Fitting a nanobody to a Nocardioides STAS domain

How can one binder satisfy a surface that mixes greasy side chains, polar backbone and charges of both signs? That is the problem this site on a Nocardioides STAS domain-containing protein poses for a nanobody. Nothing here is measured: all structures and effects on binding are model predictions.

Target: MALVPFVCTYDEGMRTLTLSGDLDEVGAGRLRQQLAAAMVDRSGSLVLDLSAVGSLPSSAVGVIAAARADMRAHFNSLDLVATPGTVASAVLPRYGMSVHAADTRAADHA

Starting nanobody: EVQLVESGGGLVQPGGSLRLSCAASGRISNIVNVGWYRQAPGKGRELVAGINLERSVIGYADSVKGRFTISRDNAKNTLYLQMNSLRPEDTAVYYCAFGGKIYRGGRRGYRLYWGQGTLVTVSS

Computed backbone of the complex, before any changes:
Amino acid sequence: MALVPFVCTYDEGMRTLTLSGDLDEVGAGRLRQQLAAAMVDRSGSLVLDLSAVGSLPSSAVGVIAAARADMRAHFNSLDLVATPGTVASAVLPRYGMSVHAADTRAADHA
Amino acid sequence: EVQLVESGGGLVQPGGSLRLSCAASGRISNIVNVGWYRQAPGKGRELVAGINLERSVIGYADSVKGRFTISRDNAKNTLYLQMNSLRPEDTAVYYCAFGGKIYRGGRRGYRLYWGQGTLVTVSS
């Protein structure tokens, strides 16, 4: 089975970083850079949407944990979003990081 | 459309005090963070004081602890910064910022609103 390329897209108007594909060590490095850019002034909360991520290695979890801690130290939040049944929804809570379903208002119709 | 307007900046001698105000002209739904930031010439913008309303936490940059106090008047949608024992290194343009949760097309996000800035100069 071929690896799905990792893609990271930032929507500045929503302050949302959307991840897709299979993260590897290079992808974890790219994620770190994208989070740093979005956090440059430490001036607001961010959403990290991992619903389309196919693999999440411990190095990427470490990047997410560090960013979350930095946001909280500056009185902001890194809001982790993952659809139930995904890799991120299974992995991140084991490291003490709660994840949220997508938009619960939209989920009212499911 | 929401606009934030800072006031209260000016020239003050070292050891002096100023009170900054930030008034929001419109309604901001789902406010979750508020804060004061500053940018000195040739430097990046830094957090001075902030309130995370979801966690009920107030915090300050180490450089201003014990000298600055952030406060908020919910009824007037106004954020304040009381600055005491001012030092030359506090010279900067001060900005207020409000962060709100937004929802669009089944997706959650955040929107950040900035004021235009007010200049504080601390000089002999």

Numbering is sequential along each chain, with no antibody scheme. Substitutions are always in the binder, and target residues are marked as such. The starting design, our first lead, lays its CDR3 loop across the target's M14, V47 and D79, with CDR2 against the target's F75.

Does G59T/I102L/Y110F/L112G help binding, hinder it, or neither? Prediction: it hinders. In CDR3, L102 and F110 keep their predecessors' contacts, but glycine at 112 gives up leucine's packing against the target's R15, S43 and G44, a plausible cost.

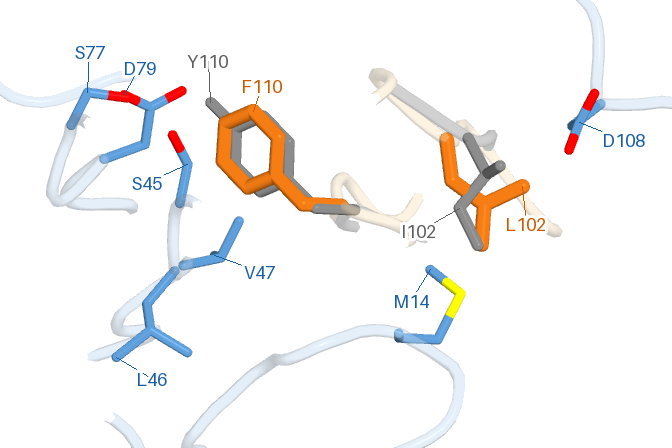
Y110F and I102L near target M14, V47 and D79, with old side chains gray, new ones orange and target residues blue. The close-ups each come from a single predicted structure, whose polar contacts are dashed; the text follows the consensus of the predictions, so the two can differ.

Is V57L/G99D/G100R/Y110F an improvement on the current lead? Prediction: yes, and it becomes the lead. Two idle CDR3 glycines gain useful side chains: D99 hydrogen-bonds to the side chain and backbone of the target's S45, and R100 meets its A110. These probably outweigh looser contact with the target's F75 at 57. Y110F also appeared in the previous step, so it cannot decide the outcome alone.

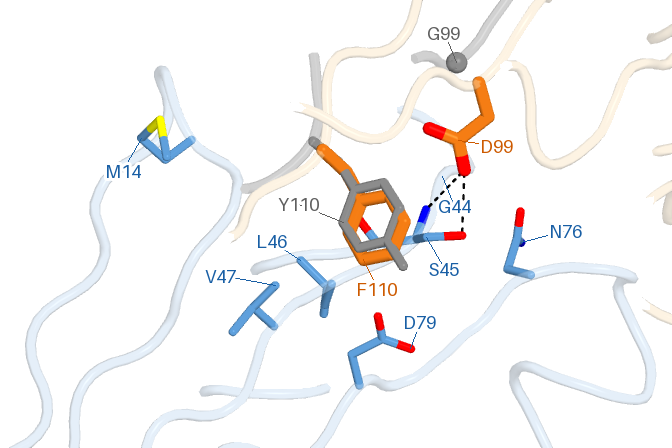
Y110F and G99D near target G44, S45, V47 and D79.

What happens to binding with I58L/Y103F/R107F/G109K? Prediction: it gets much weaker. F107 finds the target's nonpolar V47 and V81, but F103 leaves the target's D103, and binder R108 loses its backbone hydrogen bond to the target's T16. Replacing flexible G109 may distort CDR3.

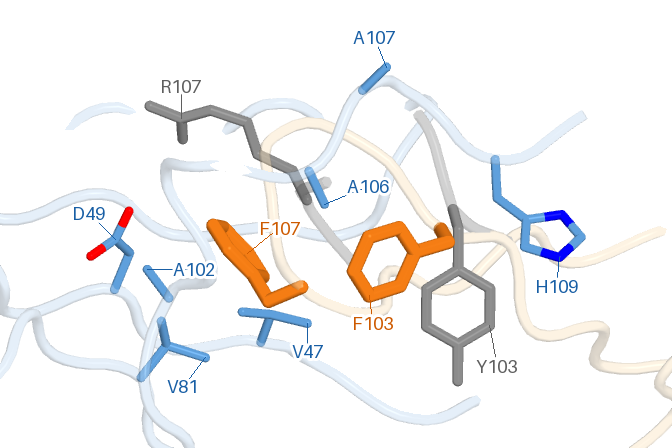
R107F and Y103F near target V47, V81 and H109, with the old binder laid onto the new pose.

Is I58M/R104T/G109S/F110N a stronger binder than the current lead? Prediction: no, far weaker. The model cannot place it reliably, so any cause is a guess, but small, polar asparagine seems a poor replacement for a ring resting on the target's L46 and V47.

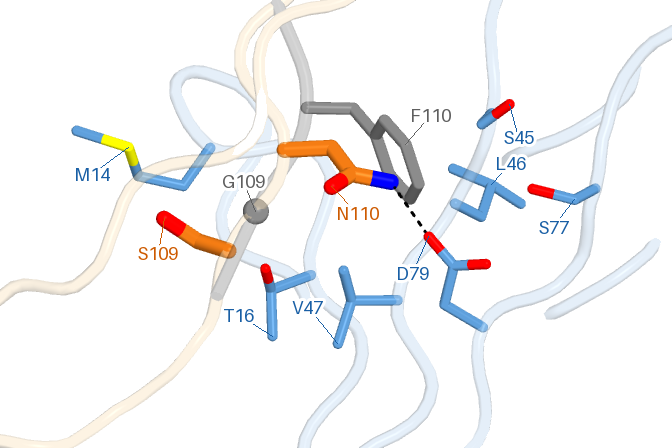
F110N and G109S near target M14, T16, L46 and V47.

True or false: N33T/D99E/R104L/G105E favors binding. Prediction: false, it disfavors binding. E99 preserves the hydrogen bonds to the target's S45. However, T33 in CDR1 drops asparagine's bond to the backbone of the target's F75, and L104 loses touch with its D108. The shift toward negative charge may also suit that acidic neighborhood poorly.

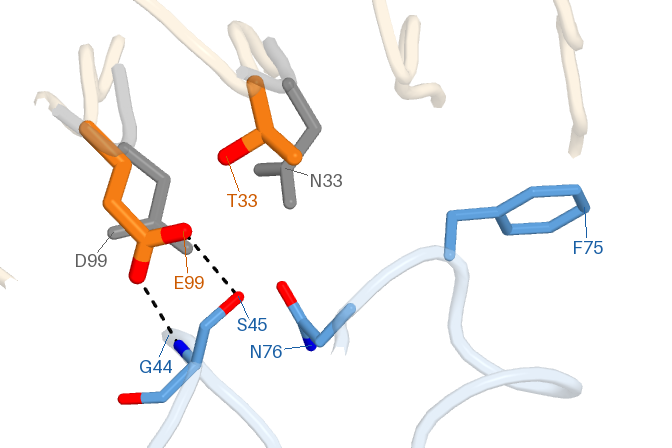
D99E and N33T near target S45, F75 and N76.

Suppose a colleague thinks G59N/D99L/K101R/G109F binds more poorly than the current lead. Do you agree? Prediction: yes, much more poorly. No dependable pose emerges. Leucine cannot reproduce D99's side-chain hydrogen bonding to the target's S45, and G109 is again replaced; either could contribute.

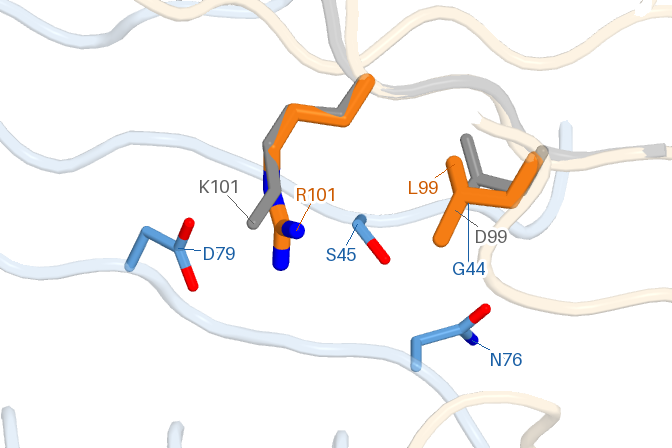
D99L and K101R near target S45 and D79, with the variant laid onto the earlier design's pose.

What is your verdict on R55L/K101F/G109H/L112S? Prediction: a large hindrance. L55 removes a positive charge beside the target's R72, while H109 and S112 hydrogen-bond to its T16 and S43. Yet binder R108 loses its hold on the target's T16 and V47, again suggesting that a side chain at 109 unsettles the loop.

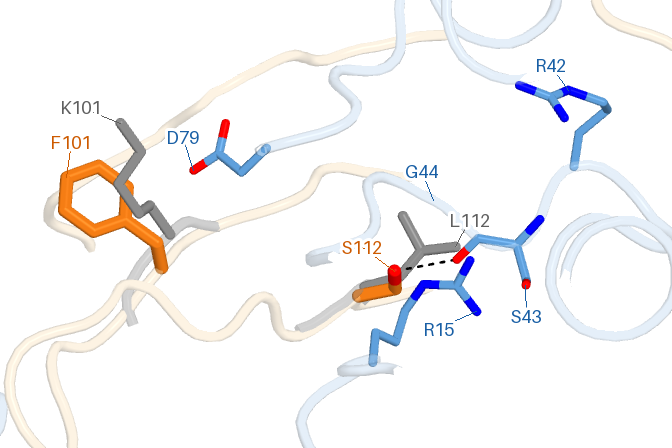
L112S and K101F near target S43, G44 and D79.

Does N33S/R55S/G106N/G109S improve on the current lead? Prediction: no, it is a long step backward. The binding pose is too uncertain to interpret. Two CDR3 glycines disappear, and the loop may need backbone angles that other residues adopt less readily.

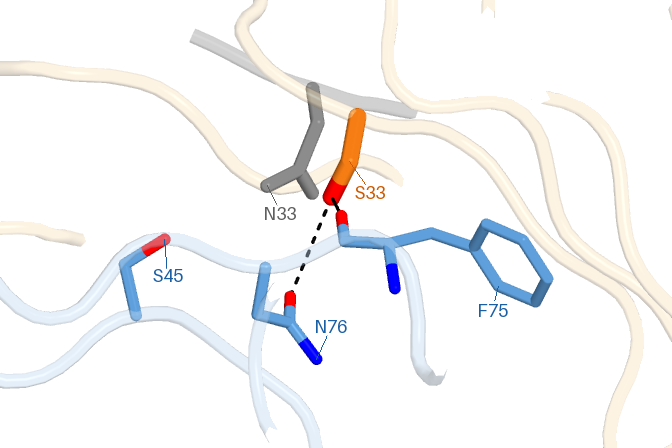
N33S near target S45, F75 and N76.

How does binding respond to S29F/G59W/K101R/I102F? Prediction: it improves, giving a new lead. R101 forms a salt bridge with the target's D79, which lysine only grazed, perhaps because arginine reaches farther. F102's ring spans the target's M14 and A110, and W59 hydrogen-bonds to the backbone of its A73. The credit cannot be divided among them.

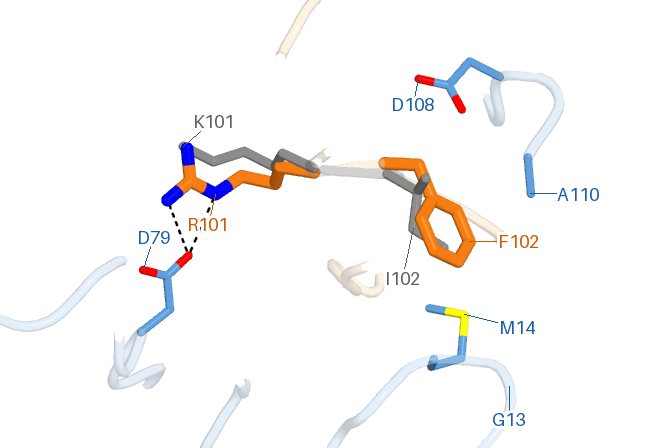
I102F and K101R near target M14, D79 and A110.

Does V34A/R55I/F102V/F110H bind more strongly than the current lead? Prediction: no, more weakly. H110 gains a hydrogen bond to the target's D79 but leaves its V47, and the smaller V102 no longer reaches its A110. I55 sheds arginine's packing on the target's R72 along with the repulsion. Lost packing probably outweighs the gains.

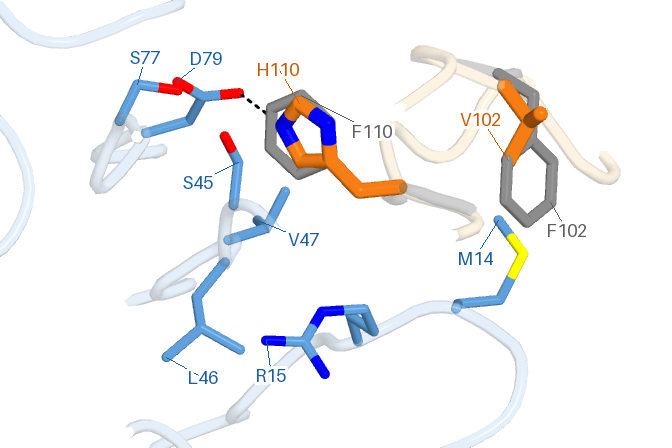
F110H and F102V near target M14, V47 and D79.

True or false: N52Y/G105D/F110I/Y113L favors binding. Prediction: false, it strongly disfavors binding. In CDR2, Y52 forfeits asparagine's hydrogen bond to the backbone of the target's F75, and I110 falls short of its D79. Binder R100 also loses a salt bridge with the target's D108, so the damage appears widespread.

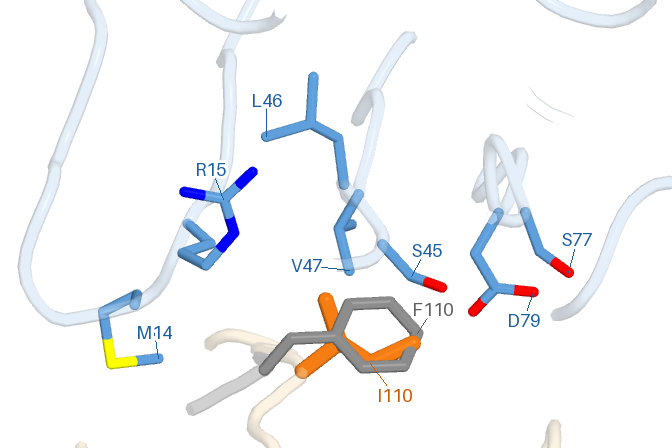
F110I near target L46, V47 and D79.

Your colleague expects G35E/R100K/F102G/R111S to bind less well than the current lead. Is that so? Prediction: yes, far less well. The model settles on no convincing arrangement. In the lead, R100, F102 and R111 all hold the target's tail, D108 to A110, so changing them together may release it.

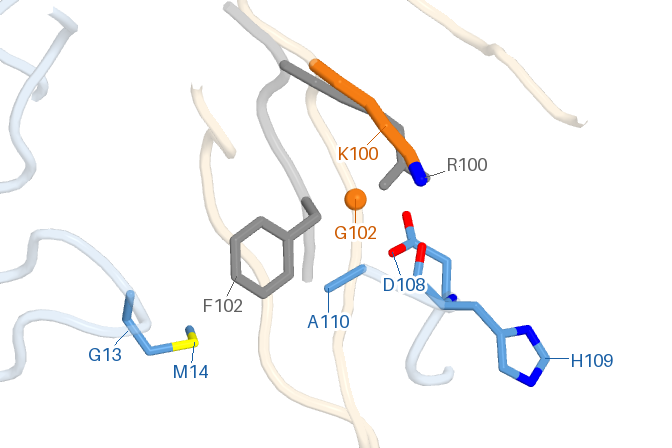
R100K and F102G near target M14, D108 and A110, with the variant laid onto the earlier design's pose.

Is I28T/L53I/W59G/L112K a help, a hindrance, or neither? Prediction: a help, and it takes over as lead. K112 still lies against the target's G44, and its amine adds a hydrogen bond to the target's N76. Binder R108 gains a salt bridge with the target's D103. Positions 28 and 53 make no lasting contact, and W59's hydrogen bond appears dispensable.

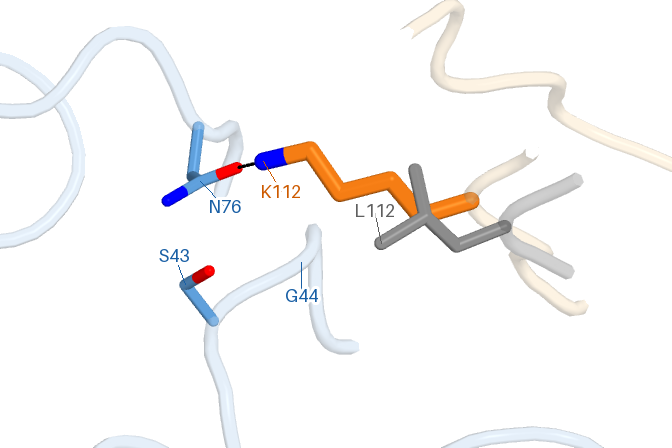
L112K near target S43, G44 and N76.

Is F29V/N33S/D99N/F102I an improvement on the current lead? Prediction: no, a major setback. N99 finds new hydrogen bonds, but S33 gives up packing on the target's F75, V29 leaves its D108, and I102 leaves its H109 and A110. Smaller side chains seem to let the tail slip.

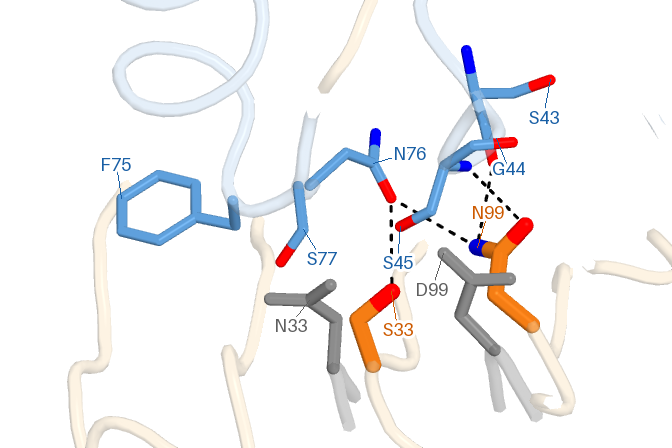
D99N and N33S near target S45, F75 and N76.

What happens with D99N/R101S/Y103D/R108Y? Prediction: binding weakens sharply. No trustworthy complex results. Both arginines that paired with the target's D79 are gone, and a new aspartate replaces a tyrosine beside its D103 and D108, which is probably a poor electrostatic match.

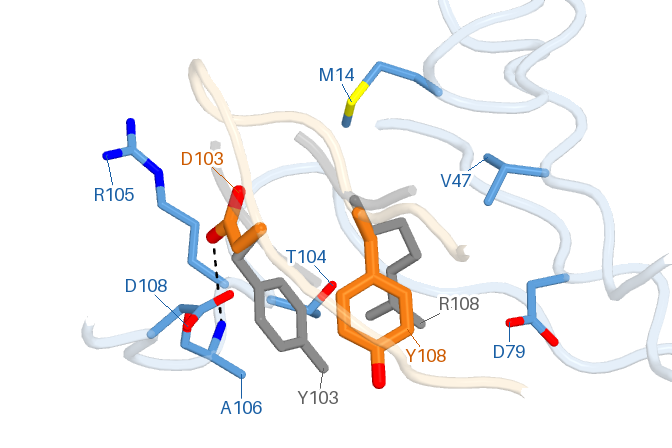
R108Y and Y103D near target V47, D79, R105 and D108.

Is G105D/R107Y/R108N/F110W a stronger binder than the current lead? Prediction: no, weaker. W110 hydrogen-bonds to the target's L46 and D79 but leaves its V47. N108 keeps only the backbone bond to the target's T16, surrendering arginine's packing and its salt bridges with the target's D79 and D103, probably the larger loss.

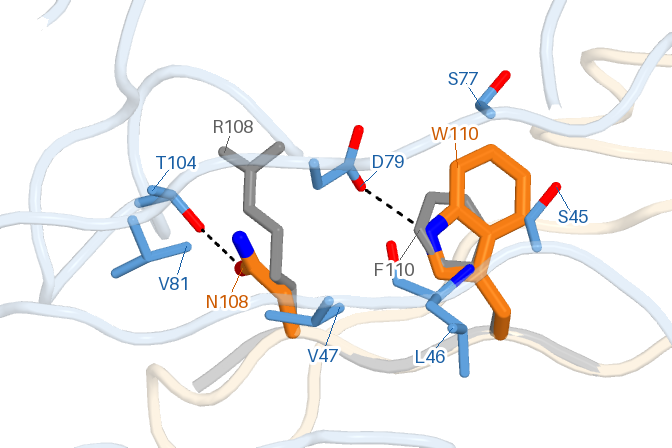
F110W and R108N near target L46, V47, D79 and V81.

True or false: N33H/G59F/R104Y/R108V favors binding. Prediction: false, it heavily disfavors binding. H33 preserves asparagine's contacts, but Y104 only brushes the target's M14. V108 covers the target's V47 and V81 without any charge for its aspartates, suggesting that nonpolar contact alone is not enough here.

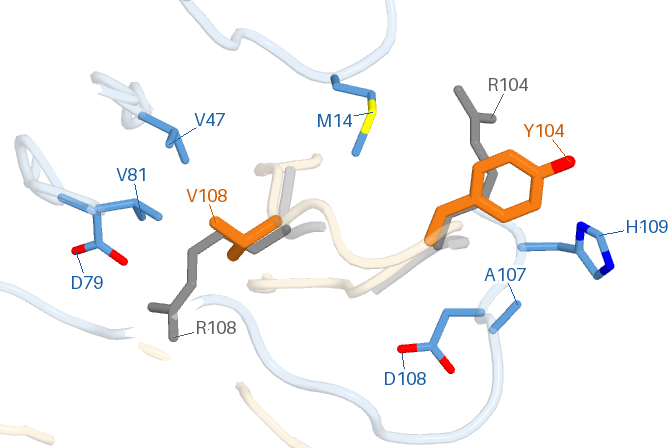
R108V and R104Y near target M14, V47, D79 and V81.

The best design is the lead from the I28T/L53I/W59G/L112K step, predicted to bind far better than the start, with a confidently modelled interface. It carries I28T/S29F/L53I/V57L/G99D/G100R/K101R/I102F/Y110F/L112K, and position 59 is glycine again.

Final nanobody: EVQLVESGGGLVQPGGSLRLSCAASGRTFNIVNVGWYRQAPGKGRELVAGINIERSLIGYADSVKGRFTISRDNAKNTLYLQMNSLRPEDTAVYYCAFDRRFYRGGRRGFRKYWGQGTLVTVSS

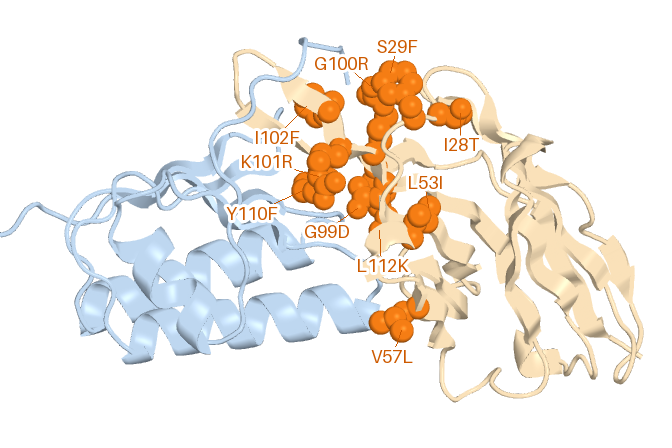
The whole final complex, target pale blue and binder pale orange, with side chains that differ from the start as orange spheres.

What does this target want? Substitutions always come in groups, so each preference is an inference, but the predictions favor a CDR3 that combines positive charge with aromatic packing. They favor arginines at binder positions 100, 101 and 108 for the target's D108, D79 and D103. They favor phenylalanine at 110 over the target's L46 and V47, and rings at 29, 102 and 103 along its tail. Around the target's S45 and F75 to S77, they favor hydrogen-bonding side chains: D99, N33 and K112.

The predictions argue against shrinking those rings, neutralizing R108 or adding acids at 103 and 105. They also argue against replacing G109: although it hardly contacts the target, every variant that changes it is predicted to bind far more weakly.